# Designing a nanobody against a Blautia nucleotidyltransferase domain-containing protein

Target sequence, possibly a single domain of the protein: MSKLMQDLIEEYVEAIKKIYGSHVRQIILYGSYARGDFRPDSDVDIMILVDMSDLELKAYAQQLSYMTYDFNMDNDLDIKPIAKSEEMESLF

Starting nanobody (VHH): QVQLQESGGGLVQAGGSLRLSCAASGNTAGIYRIGWYRQAPGKEREFVAAITLVGRTKYADSVKGRFTISRDNAKNTVYLQMNSLKPEDTAVYYCASGSQRYWGQGTQVTVSS

The predicted pose of the binder on its target:
Amino acid sequence: MSKLMQDLIEEYVEAIKKIYGSHVRQIILYGSYARGDFRPDSDVDIMILVDMSDLELKAYAQQLSYMTYDFNMDNDLDIKPIAKSEEMESLF
Amino acid sequence: QVQLQESGGGLVQAGGSLRLSCAASGNTAGIYRIGWYRQAPGKEREFVAAITLVGRTKYADSVKGRFTISRDNAKNTVYLQMNSLKPEDTAVYYCASGSQRYWGQGTQVTVSS
Repeated sequence: MSKLMQDLIEEYVEAIKKIYGSHVRQIILYGSYARGDFRPDSDVDIMILVDMSDLELKAYAQQLSYMTYDFNMDNDLDIKPIAKSEEMESLF
Repeated sequence: QVQLQESGGGLVQAGGSLRLSCAASGNTAGIYRIGWYRQAPGKEREFVAAITLVGRTKYADSVKGRFTISRDNAKNTVYLQMNSLKPEDTAVYYCASGSQRYWGQGTQVTVSS
């Protein structure tokens, strides 16, 4: 992965942290970028694990969508985020 | 819902300076990018400058070296410092979100020779 792409992904991660704050538990790159078989036109698949309920998570969906759209348009990227409620209860 | 409010426009002589402000309110946490655009009478609206949440900037060629965009995230405010103003900088200046879904009402900048 190029230095430019690494810097862009790092900037996107900072934007995620501004949206979710201290609720962010993990941000995971997956798909072709995780396997290392990506092409210049590949989607950038990102999973965001947040410490909140599914109901609370809905309140952030529009902010994530608007931010991602802007970032993709500005940088000619196709980031595909999925935010998931962390089910890491005390049971596990 | 985001609301954007410009301020700081006015009349200034060529060579002078102005600082515009764009204050954002409402559900602002997801706004990645804020940009300045301008529209002179009878012309299409054109890009001036933009700043991202982390401070990365872009400028139109016509303003590079003269205008500086900055951001105060604690105040949800973006600034456009305009130096060495020219009569051709005369326009209504608007701030907008990066997706251009939200626009301010505009502030007039008039540069006299």

The site on this Blautia protein spans two helical stretches. One includes target Asp7, Glu10, Glu11, Glu14, Ala15, Lys18 and Ile19, and the other runs from Gln63 to Asn75, mixing aromatic residues and methionines with Asp70 and Asp74. Numbering is sequential along each chain and follows no antibody scheme. All structures and binding changes here are computed, not observed.

1. What do Y32W and R33K, both in CDR1, do for the starting design? Prediction: they are very helpful, and this mutant becomes the baseline. A binder with no reliable placement now sets Trp32 against target Glu11, Phe71, Asp74 and Asn75. Asp74 takes a hydrogen bond from Trp32 and a salt bridge from Lys33. The pair plausibly anchors the loop, though neither replacement is tested alone.

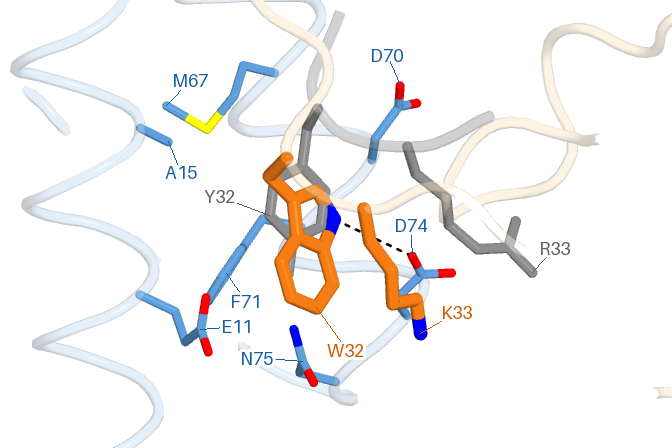
Y32W and R33K near target Glu11, Phe71, Asp74 and Asn75, with old side chains gray, new ones orange and target residues blue. Throughout, dashed lines are the polar contacts of just the one model drawn; the text goes by what most predictions agree on, which may be fewer bonds.

2. What happens when CDR3 takes S99H and Q100G? Prediction: the pair is helpful and joins the baseline. Ser99 hydrogen-bonds to target Asp70 and, through backbone, Asp74. The larger His99 lies against Asp70, bonds to Asp74 and also reaches Met73, which may explain the gain. Position 100 makes no lasting contact either way, but glycine could alter the loop's shape.

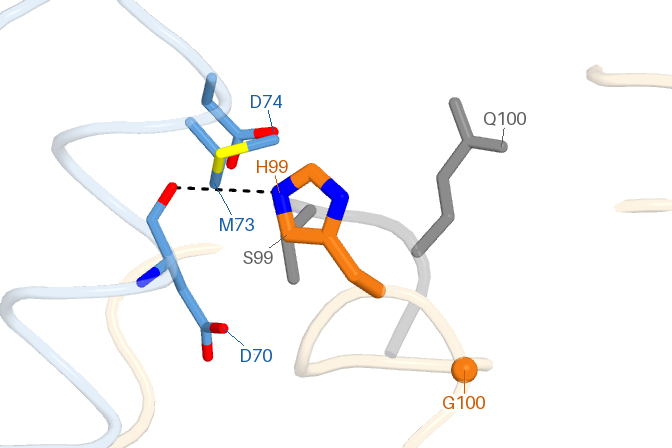
S99H and Q100G with target Asp70, Met73 and Asp74.

3. How do H99R and R101Y fare in CDR3? Prediction: they are harmful, so the baseline stands. Arg99 forms a salt bridge with target Asp74, where histidine makes a hydrogen bond. Tyr101 rests on target Tyr66 and Tyr69 but gives up Arg101's salt bridge to Asp70. The new contacts apparently fail to repay that loss.

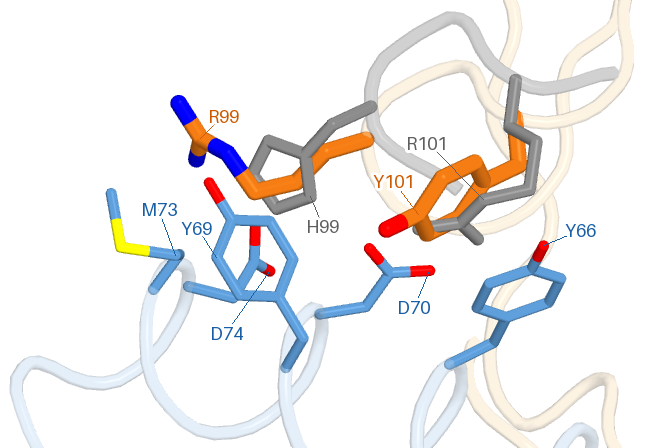
H99R and R101Y with target Tyr66, Tyr69, Asp70, Met73 and Asp74.

4. What does N27Y do in CDR1? Prediction: it is very harmful and is dropped. Asn27 hydrogen-bonds to target Gln63, whereas tyrosine reaches Gln62 and Tyr66. Elsewhere, binder Ile31 and Thr52 lose hydrogen bonds to target Lys18 and Glu11, and binder Leu53 leaves Glu14. This suggests that the bulky ring shifts the whole binder.

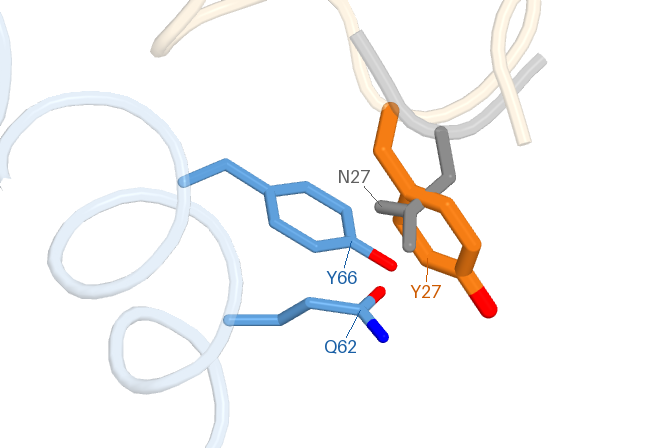
N27Y with target Gln62 and Tyr66, the old binder overlaid on the new pose.

5. What about A29G in CDR1? Prediction: it is harmless but brings no gain, so alanine stays. Ala29 only grazes target Lys18, Ile19 and Gln63, and Gly29 makes a backbone hydrogen bond to Gln63. The methyl group seems to contribute little.

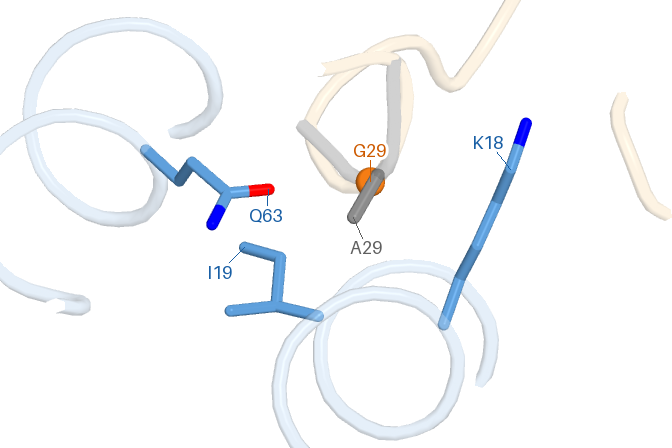
A29G beside target Lys18, Ile19 and Gln63.

6. How does A29F in CDR1 combine with L53Y in CDR2? Prediction: the combination is very harmful and is not kept. Phe29 presses on target Gln63. Leu53 covers target Glu14, Ala15 and Lys18, but Tyr53 retains only Lys18. A flat ring may fit this patch less well than branched leucine, though either replacement could be responsible.

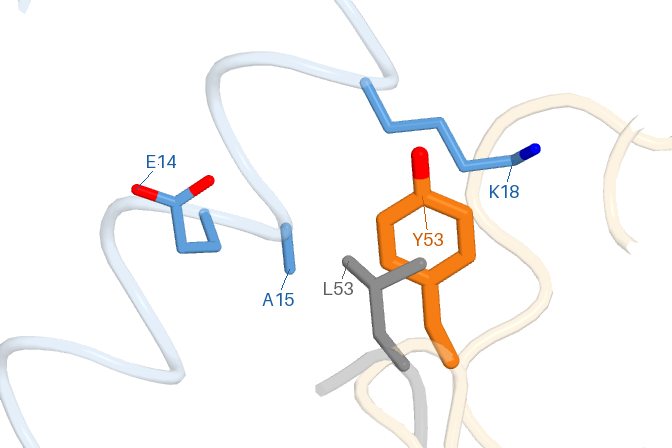
L53Y beside target Glu14, Ala15 and Lys18.

7. What follows from W32F in CDR1? Prediction: this replacement is very harmful, and tryptophan stays. Phe32 still meets target Met67, Phe71 and Asp74, while trading Glu11 for Asp70. Those similar contacts hardly explain the drop. One possibility is that a ring beside Asp74 needs a hydrogen-bond donor, which phenylalanine lacks.

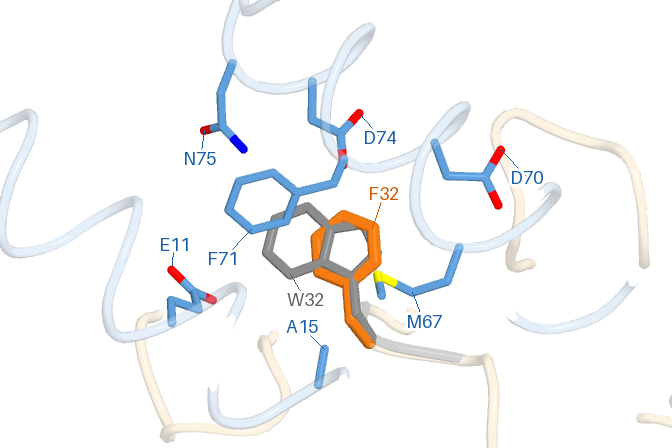
W32F among target Glu11, Met67, Asp70, Phe71 and Asp74.

8. What if CDR2 carries L53M and R56Y? Prediction: together they are very harmful, and neither is kept. Met53 loses leucine's contact with target Glu14, and Tyr56 merely rests on Glu11, where Arg56 forms a salt bridge. Removing a positive charge beside this acidic helix is probably costly, but the two effects cannot be separated.

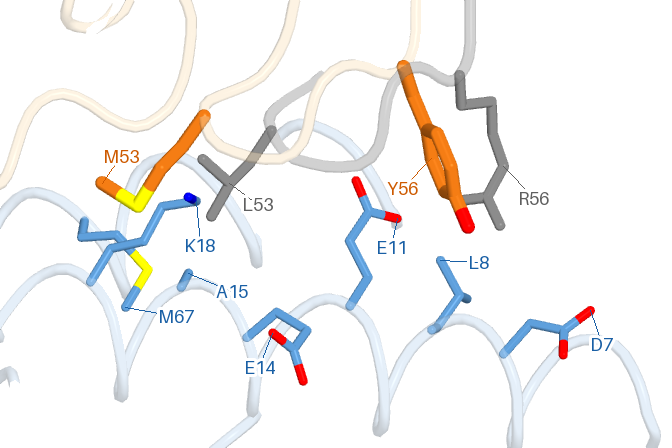
L53M and R56Y with target Asp7, Glu11, Glu14, Ala15 and Lys18.

9. How does G98S affect CDR3? Prediction: it is harmless, with no advantage, so glycine remains. Gly98 brushes target Asp70, while serine sits against it and hydrogen-bonds to Asp74. Meanwhile binder Trp32 and Leu53 lose contact with target Met67 and Glu14, so gains and losses may cancel.

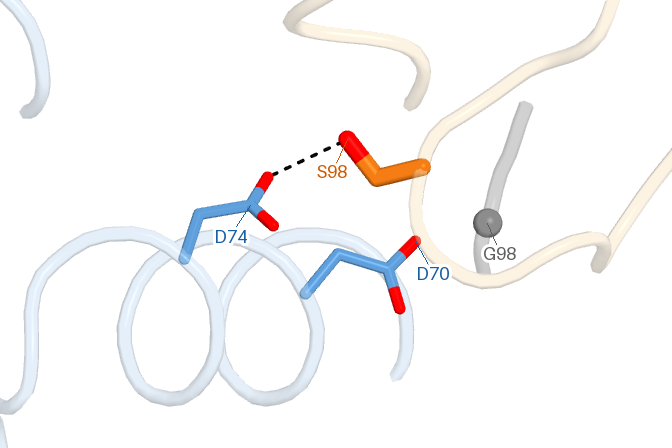
G98S beside target Asp70 and Asp74.

10. What comes of restoring two starting residues, through W32Y in CDR1 and G100Q in CDR3? Prediction: the pair is harmless, and the baseline is unchanged. Gln100, like glycine, makes no lasting contact. Tyr32 meets the same target residues as Phe32 but adds a hydrogen bond to Asp74, supporting the idea that a donor matters. It also hints that Lys33 supplies much of the first mutant's gain.

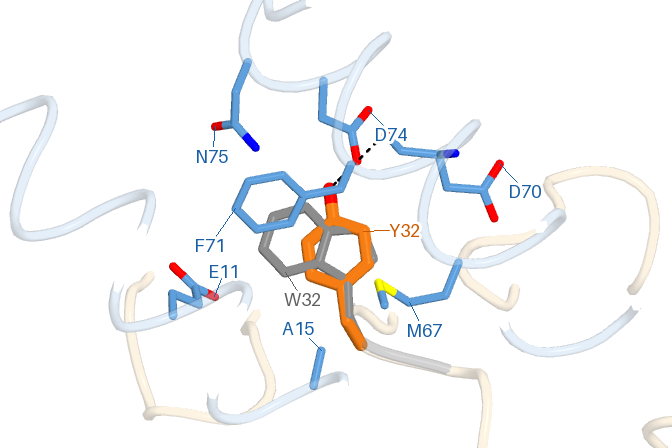
W32Y among target Glu11, Met67, Asp70, Phe71 and Asp74.

11. How does N27Y in CDR1 fare alongside Y102I in CDR3? Prediction: this is very harmful, and both are dropped. Tyr27 lies against target Gln62, Gln63 and Tyr66 without asparagine's hydrogen bond, and position 102 loses its faint touch on Tyr66. Binder Ile31, Thr52 and Leu53 suffer the same losses as with N27Y alone, so Tyr27 is the likely cause.

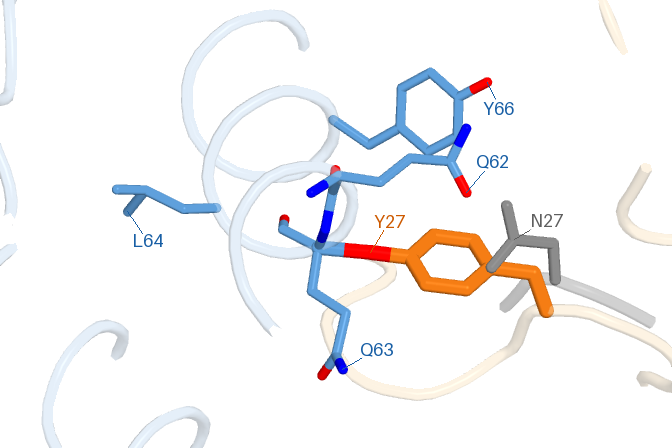
N27Y with target Gln62, Gln63, Leu64 and Tyr66, the old binder overlaid on the new pose.

12. What do L53Q in CDR2 and R101S in CDR3 bring? Prediction: they are very harmful, leaving the baseline in place. Polar Gln53 keeps target Lys18 but loses Glu14 and Ala15. Short, neutral Ser101 forfeits the salt bridge to target Asp70 and scarcely reaches Tyr66. Lost hydrophobic contact and lost charge pairing could both contribute.

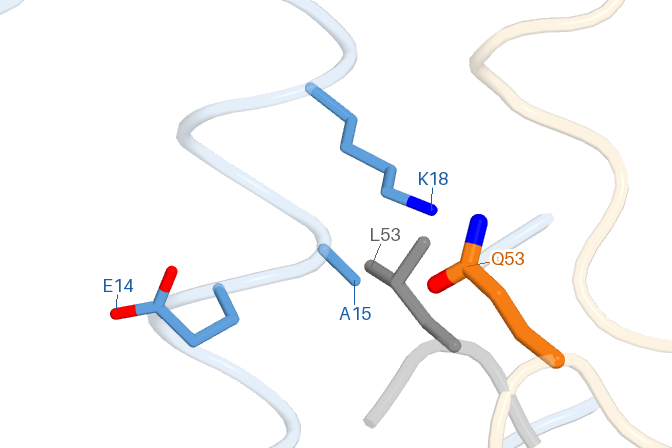
L53Q beside target Glu14, Ala15 and Lys18.

13. What about A29I in CDR1 with G98D in CDR3? Prediction: the pairing is very harmful and is set aside. Ile29 presses on target Ile19 and Gln63, which alanine only grazes, and Asp98 puts a negative charge next to target Asp70. Binder Ile31, Thr52 and Leu53 again lose contacts. Crowding, repulsion or both may displace the binder.

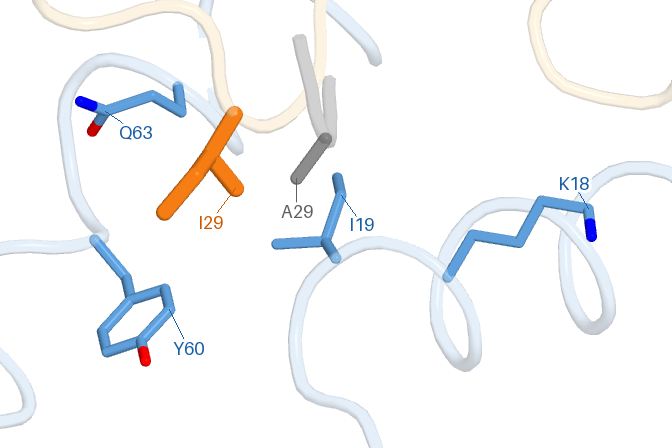
A29I with target Lys18, Ile19, Tyr60 and Gln63.

14. What does V54L do in CDR2? Prediction: it is very helpful and enters the baseline. Leu54 keeps valine's contacts with target Glu11 and Glu14, extends to Glu10 and adds a backbone hydrogen bond to Glu11. Binder Arg56 gains a salt bridge to target Asp7. The longer side chain seems to seat CDR2 better along the glutamates' carbon chains, outweighing some contacts lost by CDR1.

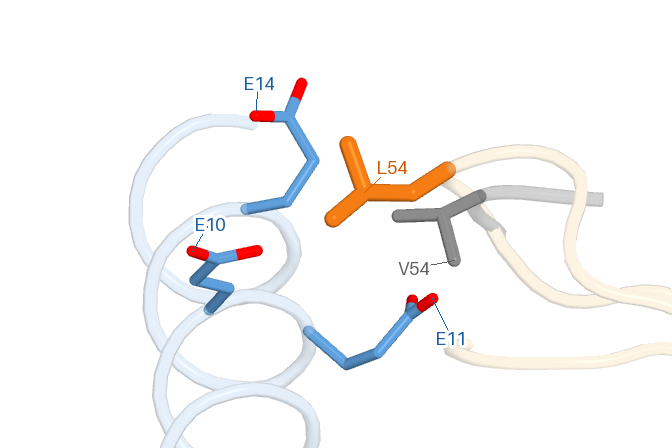
V54L beside target Glu10, Glu11 and Glu14.

15. What does L53G do at the neighbouring position? Prediction: it is very harmful, so leucine stays. Glycine gives up the contacts with target Glu14, Ala15 and Lys18 and only skims Glu11. As a lone replacement, it points to a need for leucine's hydrophobic bulk, although added loop flexibility may also matter.

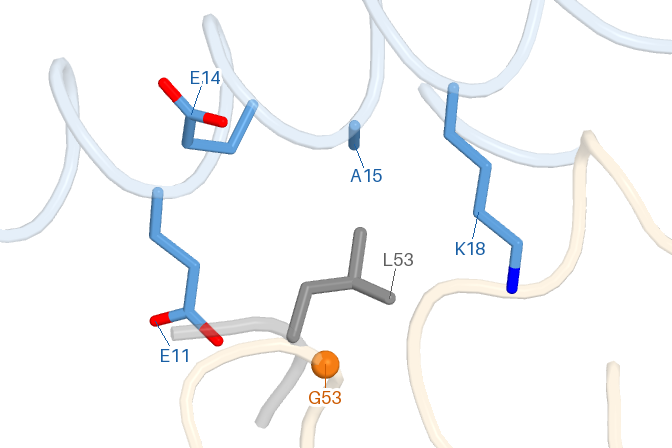
L53G with target Glu11, Glu14, Ala15 and Lys18.

16. How do R56Y in CDR2 and R101Y in CDR3 fare together? Prediction: they are very harmful and are not kept. Arg56 forms salt bridges with target Asp7, Glu10 and Glu11, and Arg101 with Asp70. The tyrosines lose all of these and make only glancing contact. Neutral rings appear to be poor substitutes opposite these acids.

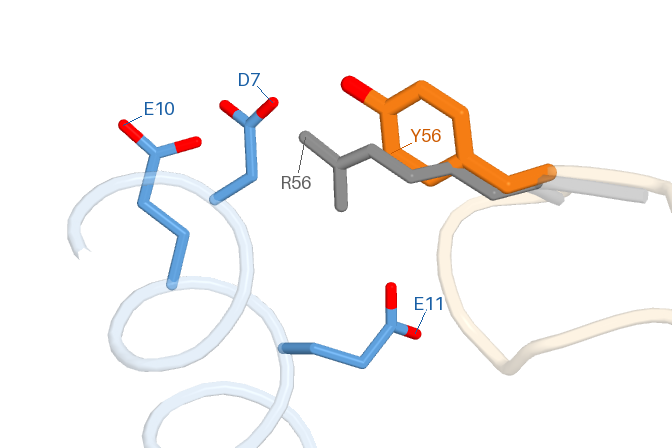
R56Y beside target Asp7, Glu10 and Glu11.

The best design is mutant 14, which carries Y32W, R33K, V54L, S99H and Q100G. It has a confidently modelled interface and is predicted to bind far better than the start.

Final sequence: QVQLQESGGGLVQAGGSLRLSCAASGNTAGIWKIGWYRQAPGKEREFVAAITLLGRTKYADSVKGRFTISRDNAKNTVYLQMNSLKPEDTAVYYCASGHGRYWGQGTQVTVSS

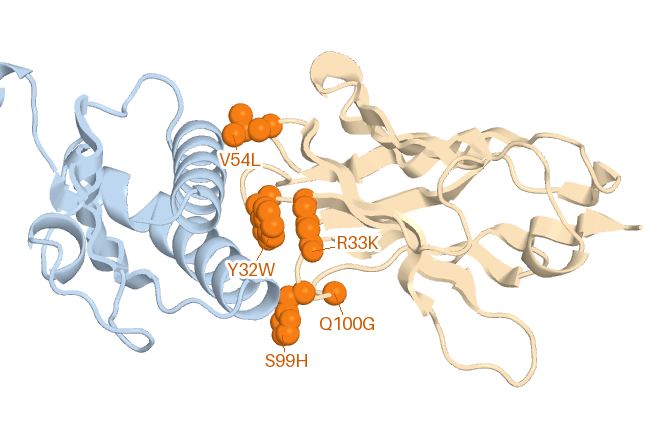
The final complex, with the target pale blue, the binder pale orange and side chains that differ from the start as orange spheres.

What does this target want from a binder? The predictions favor positive side chains opposite its acids: binder Lys33 at target Asp74, Arg56 at Asp7, Glu10 and Glu11, and Arg101 at Asp70, although none of these is tested alone. They also favor leucine at binder positions 53 and 54, lying along the target helix from Glu10 to Lys18. Binder position 32 suits an aromatic ring that can donate a hydrogen bond, either tryptophan or tyrosine, and His99, introduced with Gly100, extends the interface to target Met73.

The predictions disfavor tyrosine at binder position 27, phenylalanine at 32 and glycine at 53. Paired replacements add less certain warnings: keep position 29 small, avoid an acid at 98, and retain Leu53, Arg56 and Arg101.